Client: How does a nanobody grip a surface that mixes oily side chains and exposed backbone on a strand with positive charges on a helix? Covering nonpolar groups is favorable, but polar groups that lose their water need new partners. My target is a bacterial DUF4160 domain-containing protein.

Target sequence: MPTILNINGFRFVIWPSDHEPPHVHVFKGKGEAKVYIGSGEMAPSFVLIHDLTKREARQIWDIVAEHQNQLLNAWEGIHGNLDN

Starting nanobody (VHH): QVQLVESGGGPVEAGGSLRLSCAASGRASSLQQFAWFRQAPGKEREFLSVLNWKTGSTSIADSVKGRFTMSRDPAKITVYLQMNGLKPEDTAVYYCAAISIPFVFAERLSRYFDDWGQGTQVTVSS

Backbone model:
Amino acid sequence: MPTILNINGFRFVIWPSDHEPPHVHVFKGKGEAKVYIGSGEMAPSFVLIHDLTKREARQIWDIVAEHQNQLLNAWEGIHGNLDN
Amino acid sequence: QVQLVESGGGPVEAGGSLRLSCAASGRASSLQQFAWFRQAPGKEREFLSVLNWKTGSTSIADSVKGRFTMSRDPAKITVYLQMNGLKPEDTAVYYCAAISIPFVFAERLSRYFDDWGQGTQVTVSS
């Protein structure tokens, strides 16, 4: 299970089996979220949230926005062709 | 925070149309989203539609897709819910809500919405 980021107790995971627009799964304790990563002009957006507080949701969004390029690169590395 | 005021509800005959308005005021973020929910007597609050304020893009619940559409007027800082082909089961109090974290769909996510209007009654008679 490839964890891409581990920040403030949140684990950000990209599944090899996912087929939808680039997204990341986020886990903390019982909490879970799925977030479309977005791209340059397009901000991240939540697809689902379970057992996370409003504050935790804001923190997750901020982290995804801050690391958007890193997460997109990881998505491409897992699901697309890698160019050196 | 935003203040929200809904209007445009009222009685309507089955098959008819209504347009609800939600006027917003106060501080809005560039990530602001607005949503319509409804609540029939004795039922849970139901998500209908969400609009991203910056882009104007919308998502609509399957239960009302094809009949309801959401739109905005940026000049008036107002969002709308156009309701066509109304049925008695659409009878409910309709609420406008606002949140500053973008969601694709807001089903079962009402607790994350920061601001709510007082609601407007829609009553559809046969």
């Amino acid at each position: 299970m490839p964890t891409i980021l581990n920040i403030n107790g949140f684990r950000f995971v990209i599944w090899p089996s996912d087929h939808e627009p680039p997204h990341v799964h986020v886990f903390k304790g019982k909490g879970e979220a799925k977030v479309y990563i977005g791209s340059g002009e397009m901000a991240p957006s939540f697809v689902l949230i379970h057992d996370l507080t409003k504050r935790e949701a804001r923190q997750i969004w901020d982290i995804v926005a801050e690391h958007q390029n890193q997460l997109l690169n990881a998505w491409e590395g897992i699901h697309g062709n890698l160019d050196n | 925070q935003v203040q929200l005021v809904e209007s445009g509800g009222g009685p309507v005959e089955a098959g008819g149309s209504l347009r609800l308005s939600c006027a917003a005021s106060g501080r809005a973020s560039s990530l602001q989203q607005f949503a319509w929910f409804r609540q029939a007597p004795g039922k849970e609050r139901e998500f209908l539609s969400v609009l991203n304020w910056k882009t104007g893009s919308t998502s609509i619940a399957d239960s009302v897709k094809g009949r309801f559409t959401m739109s905005r007027d940026p000049a008036k800082i107002t969002v709308y819910l156009q309701m066509n082909g109304l049925k008695p089961e659409d009878t409910a109090v309709y609420y406008c809500a606002a949140i500053s974290i973008p969601f694709v769909f807001a089903e079962r996510l009402s607790r994350y919405f920061d601001d709510w209007g007082q609601g407007t009654q829609v009553t559809v008679s046969s």

Consultant: Every structure and binding outcome here is a computer prediction, not a measurement. Residues are numbered sequentially along each chain, without an antibody numbering scheme. The starting design, our lead for now, has no reliable placement on the target.

Client: What happens with P102I and Y112I together, in the binder's CDR3 loop?

Consultant: Computed binding goes down. Neither version settles into a trustworthy pose, so contacts cannot explain the difference. The start remains the current lead.

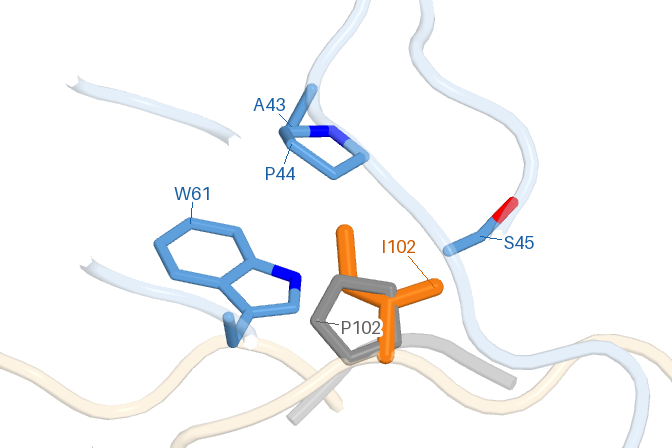
P102I is shown near target Pro44, Ser45 and Trp61, with the old side chain gray, the new one orange and target residues blue. In every panel, a dashed line is a polar contact in that particular model; the text counts only contacts that most of the models share.

Client: And A28T in CDR1 with L109Y in CDR3?

Consultant: This candidate is predicted to bind far more tightly and becomes the current lead, carrying both changes forward. A defined pose appears, with binder Tyr109 resting against target Leu48 and Ile49 and hydrogen bonding to the Ile49 backbone, which a leucine side chain cannot do. Binder Thr28 makes no consistent contact. Tyrosine seems the likelier contributor, though this pair does not separate them.

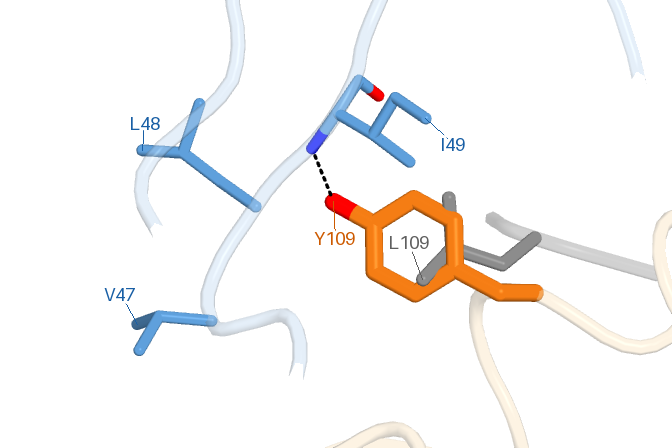
L109Y appears beside target Val47, Leu48 and Ile49.

Client: Staying in CDR3, what does Y112V do?

Consultant: It underperforms badly in silico. Binder Tyr112 lies against target Ile49, Lys54 and Ala57 and hydrogen bonds to the backbone of target Leu52. With valine the pose becomes uncertain, plausibly because it lacks both the hydroxyl and the reach to span strand and helix.

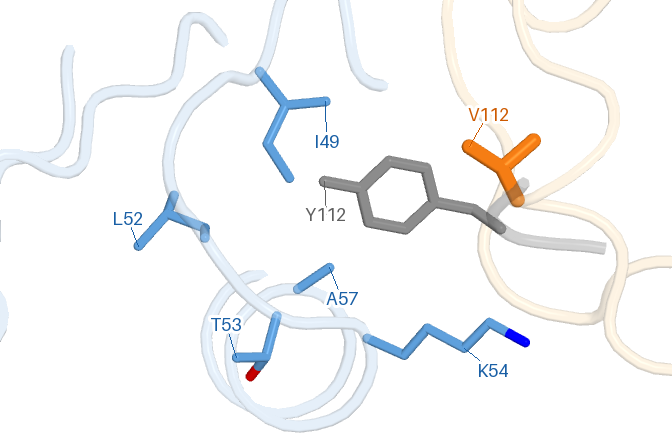
Y112V is overlaid on the earlier pose near target Ile49, Leu52, Lys54 and Ala57.

Client: How about Y109I?

Consultant: Computed binding drops sharply. Isoleucine is hydrophobic, but cannot reproduce tyrosine's flat ring or its hydrogen bond to target Ile49, and no dependable pose remains. Oiliness alone appears insufficient here.

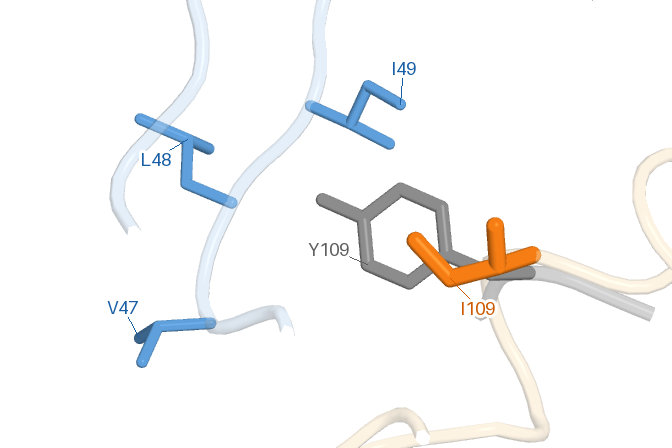
Y109I is drawn with target Val47, Leu48 and Ile49.

Client: What about D114Y, near the end of CDR3?

Consultant: That candidate is predicted to bind much more weakly. Binder Asp114 forms a salt bridge with target Lys54. Neutral tyrosine gives up that charge pairing, which may be why the nanobody loses its defined placement.

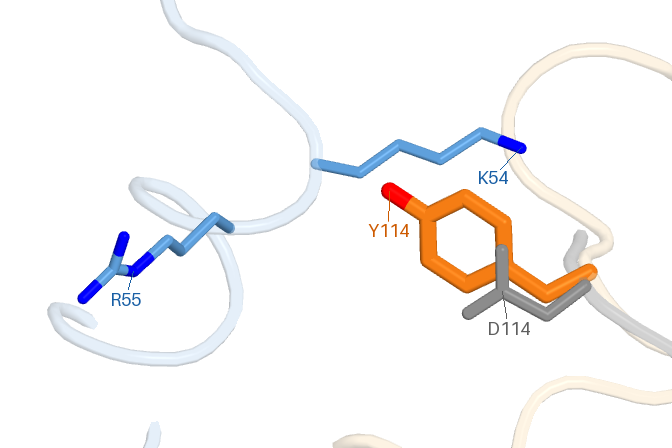
D114Y is superimposed on the earlier pose beside target Lys54 and Arg55.

Client: And D114Q at the same position?

Consultant: Again computed binding falls steeply, and the pose is unresolved. Glutamine is smaller than tyrosine and can hydrogen bond, but is also uncharged. Together, these candidates suggest that a negative charge near target Lys54 matters.

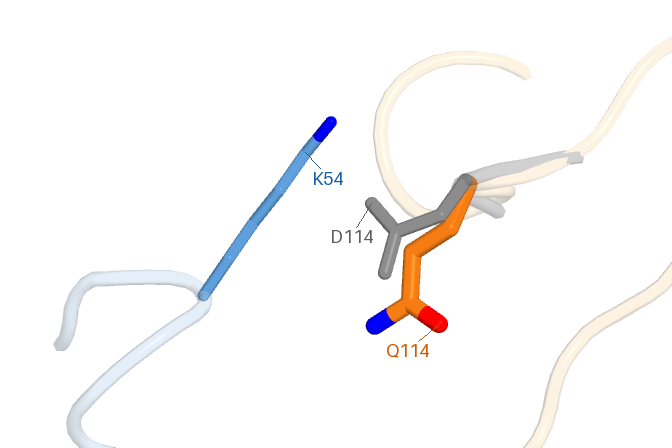
D114Q is placed on the earlier pose next to target Lys54.

Client: What does Y109A give?

Consultant: It underperforms the current lead in silico. Alanine keeps no consistent contact where tyrosine engages target Leu48 and Ile49, supporting a role for the ring and hydroxyl. The contacts do not explain why this loss is milder than with isoleucine.

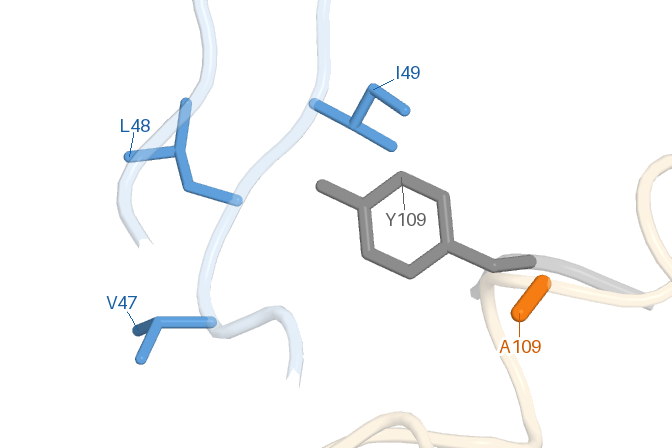
Y109A is shown alongside target Val47, Leu48 and Ile49.

Client: How does R111F, also in CDR3, fare?

Consultant: Computed binding is essentially unchanged, so the current lead keeps Arg111. That arginine only grazes target Ile49 and Lys54. Phenylalanine leans on Lys54 and hydrogen bonds to it through the binder backbone, but additional contacts need not bring a net gain.

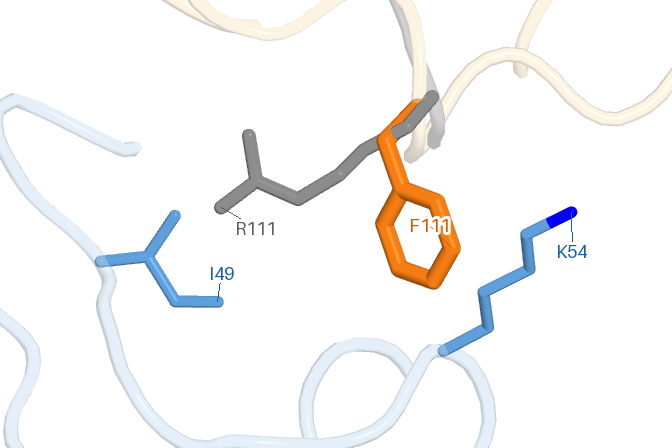
R111F appears with target Ile49 and Lys54.

Client: And Y109K?

Consultant: Predicted binding is far weaker, with no credible pose. Lysine replaces the ring lying on target Leu48 and Ile49 with a flexible, charged chain, probably a poor match for that nonpolar patch.

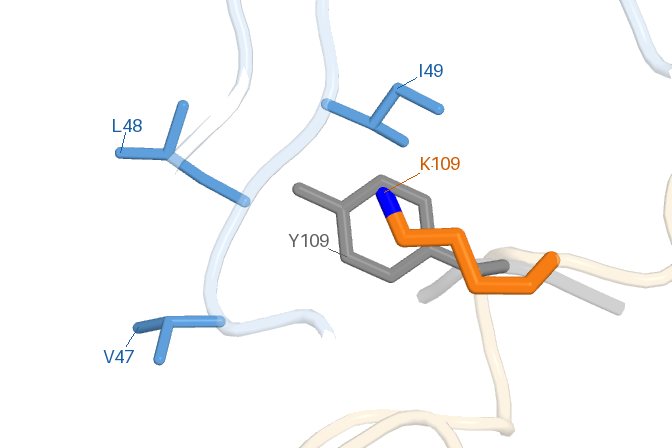
Y109K is pictured near target Val47, Leu48 and Ile49.

Client: What if CDR3 takes S100Q and F103Y together?

Consultant: The pair underperforms by a wide margin in silico. In the current lead, binder Ser100 hydrogen bonds to target Arg58, and binder Phe103 sits against target Phe46. The candidate has no settled pose. Either glutamine's length or a hydroxyl beside a nonpolar ring could be responsible.

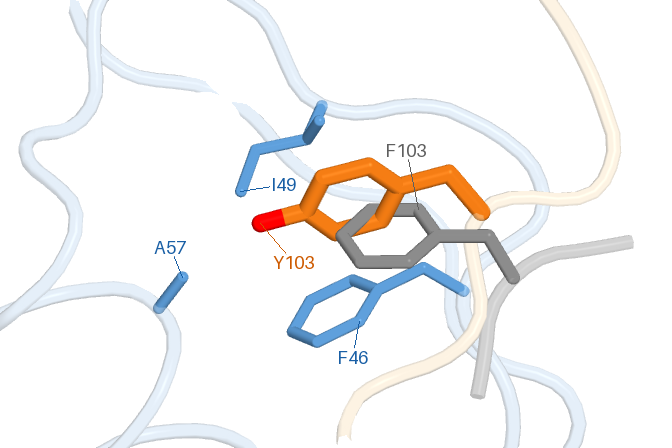
F103Y is shown with target Phe46, Ile49 and Ala57.

Client: What follows from F113D in that loop?

Consultant: Computed binding goes down a long way, and the placement becomes unreliable. Binder Phe113 only brushes target Lys54, so direct contacts explain little. Its ring may support the loop's shape. Evidently an acid near a target lysine is not automatically favored.

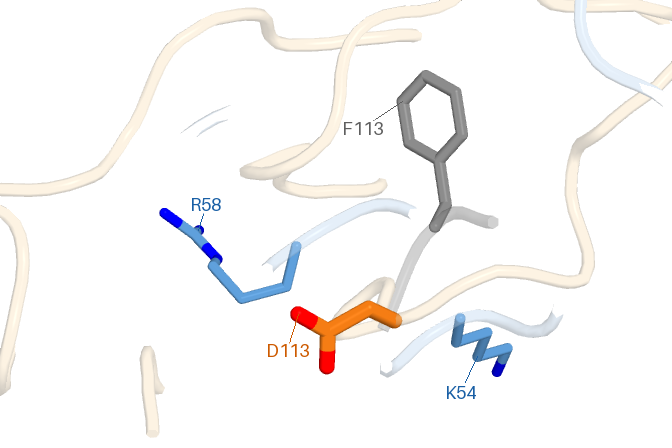
F113D is overlaid on the earlier pose near target Lys54 and Arg58.

Client: And I101L, earlier in CDR3?

Consultant: Predicted binding holds about level, and Ile101 stays. Both isomers nestle against target Phe46, Ala57, Arg58 and Trp61, suggesting that this spot accepts either branching pattern in a hydrophobic side chain of this size.

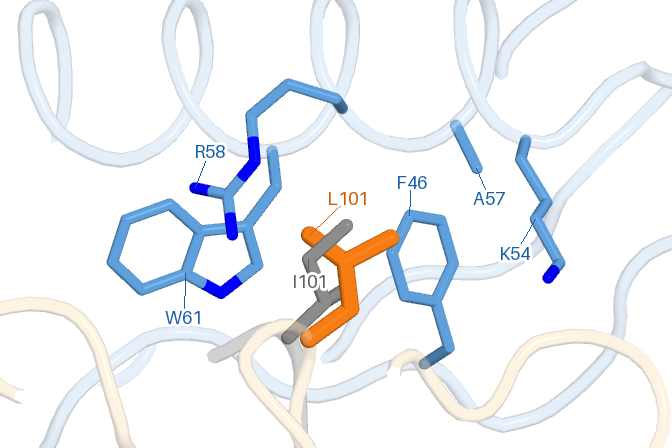
I101L is drawn among target Phe46, Ala57, Arg58 and Trp61.

Client: What about I101A combined with F103P?

Consultant: This candidate is predicted to bind far more weakly and has no clear pose. Both original binder residues touch target Phe46. Alanine removes hydrophobic bulk, while proline removes an aromatic ring and constrains the backbone. Either could contribute.

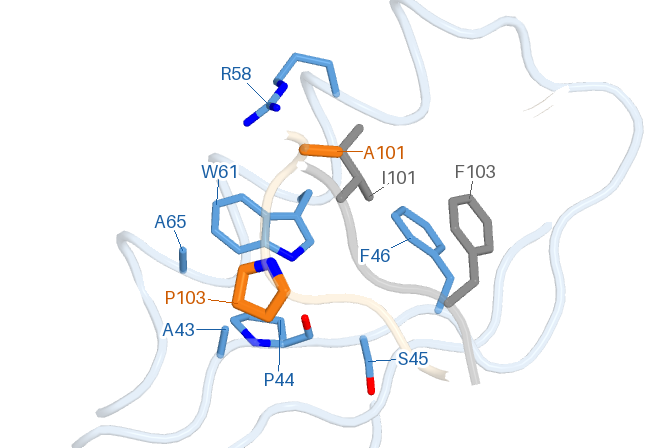
I101A and F103P are laid onto the earlier pose near target Phe46, Arg58 and Trp61.

Client: And F103L alone?

Consultant: Computed binding goes up, and Leu103 joins the current lead. Like phenylalanine, it contacts target Phe46. The smaller, nonpolar leucine may fit more comfortably, although the unchanged partner leaves the reason open.

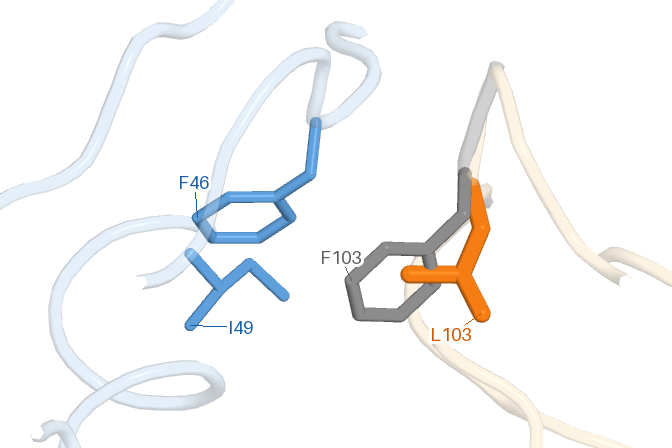
F103L appears beside target Phe46 and Ile49.

Client: How do the CDR3 changes V104L and Y112K perform together?

Consultant: They underperform severely in silico, leaving no trustworthy pose. Binder Val104 touches target Tyr36, Ser45, Phe46 and Val47, and pairs backbone to backbone with Phe46. Leucine might disturb that strand-like arrangement, which suits a beta-branched valine. Lysine, meanwhile, removes binder Tyr112's ring and brings positive charge near target Lys54. Their effects cannot be separated.

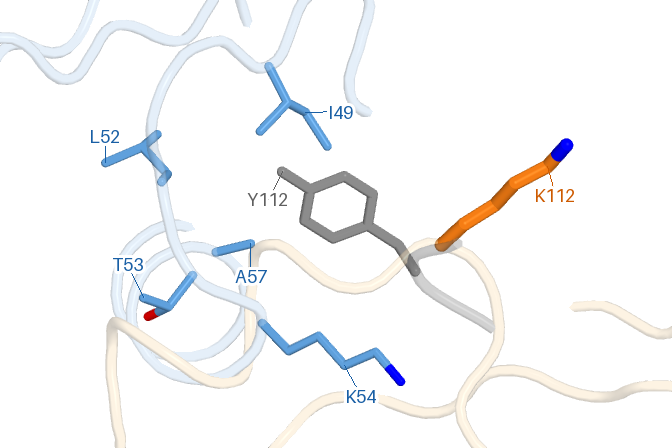
Y112K is superimposed on the earlier pose with target Ile49, Leu52, Lys54 and Ala57.

Client: What does P102F do?

Consultant: It is predicted to bind more tightly and is carried into the current lead. Binder Pro102 touches target Ser45 and Trp61. Phenylalanine keeps the Ser45 contact and the backbone hydrogen bond with target Phe46, while binder Gln32 in CDR1 now meets Trp61 instead. The gain may therefore involve a small rearrangement of the loops.

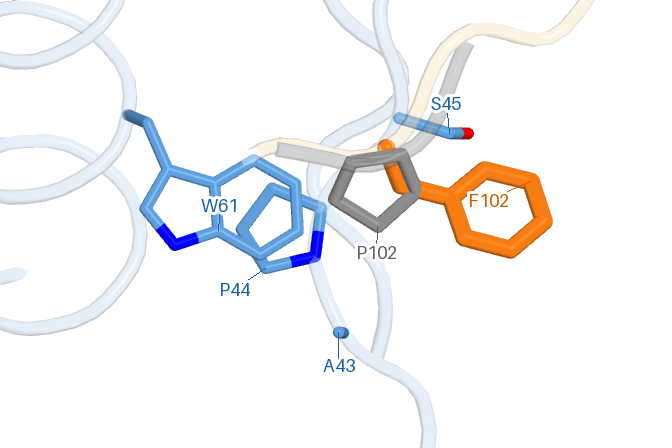
P102F is shown near target Pro44, Ser45 and Trp61.

Client: And Y109V with Y112I?

Consultant: Computed binding plunges, and the pose is no longer defined. The pair removes both rings and the hydroxyls that can reach the target backbone at Ile49 and Leu52. That agrees with the single changes at these positions.

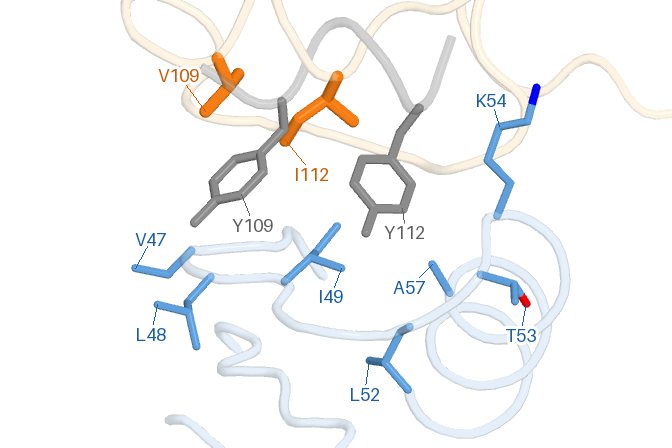
Y109V and Y112I are drawn with target Leu48, Ile49, Leu52 and Lys54.

Client: What happens with S100G?

Consultant: There is no appreciable shift in predicted binding, so Ser100 stays. Glycine still hydrogen bonds to target Arg58, using its backbone, which suggests that the serine side chain is dispensable.

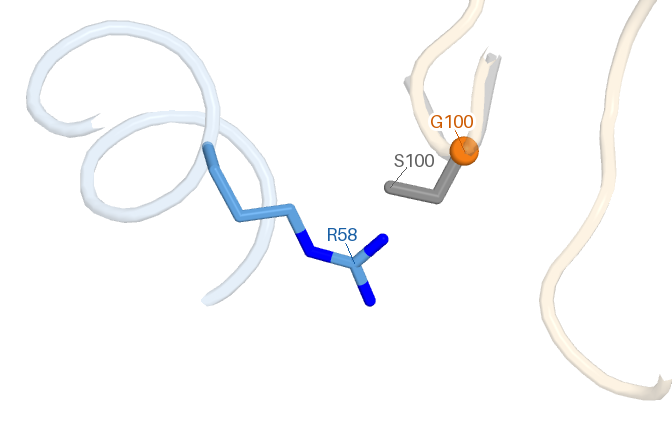
S100G appears next to target Arg58.

Client: How about Q32I with S100Q?

Consultant: That candidate is predicted to bind more weakly and is set aside. Binder Ile32 still touches target Trp61, while binder Gln100 keeps a hydrogen bond to target Arg58 and adds packing against it. These contacts do not account for the decline, and neither change can be blamed alone.

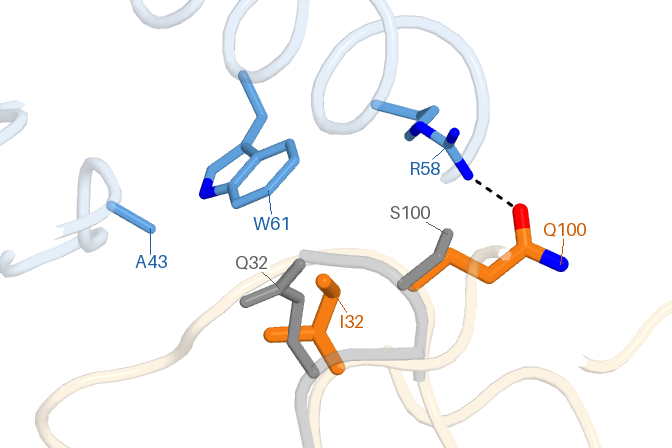
Q32I and S100Q are pictured with target Ala43, Arg58 and Trp61.

Client: Which design comes out best overall?

Consultant: The one carrying A28T, P102F, F103L and L109Y, which far outperforms the start in silico and has a confidently modelled interface.

Final sequence: QVQLVESGGGPVEAGGSLRLSCAASGRTSSLQQFAWFRQAPGKEREFLSVLNWKTGSTSIADSVKGRFTMSRDPAKITVYLQMNGLKPEDTAVYYCAAISIFLVFAERYSRYFDDWGQGTQVTVSS

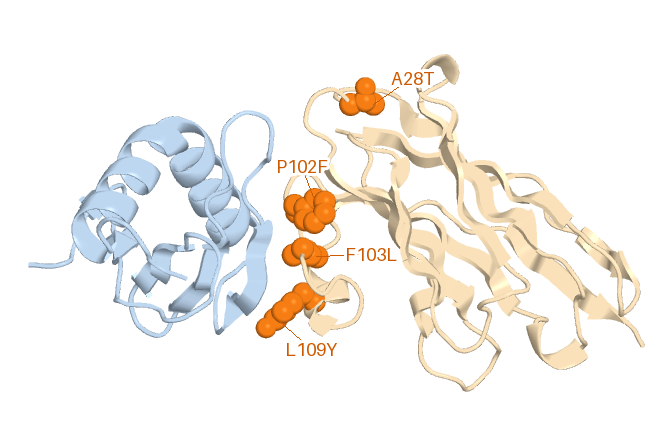
The whole final complex shows the target in pale blue and the binder in pale orange, with side chains that differ from the start as orange spheres.

Client: So what does this target want from a binder?

Consultant: The predictions favor a CDR3 that covers nonpolar surface while hydrogen bonding to the target's backbone. Tyrosines at binder positions 109 and 112 do both, around target Leu48, Ile49 and Leu52. Binder Phe102 and Val104 pair with the backbone of target Phe46, and binder Phe105 covers target Val47.

Along the target helix, isoleucine or leucine suits binder position 101, serine or glycine suffices at 100 to engage target Arg58, and binder Gln32 touches target Trp61. Binder Phe113 is worth keeping, and in the final model its backbone bonds to target Lys54. The comparisons also favor leucine at binder position 103 and aspartate at 114, although neither is among that model's steady contacts.

The predictions argue against aliphatic or positively charged replacements for either tyrosine, neutralizing binder Asp114, putting an acid at 113, or combining alanine at 101 with proline at 103.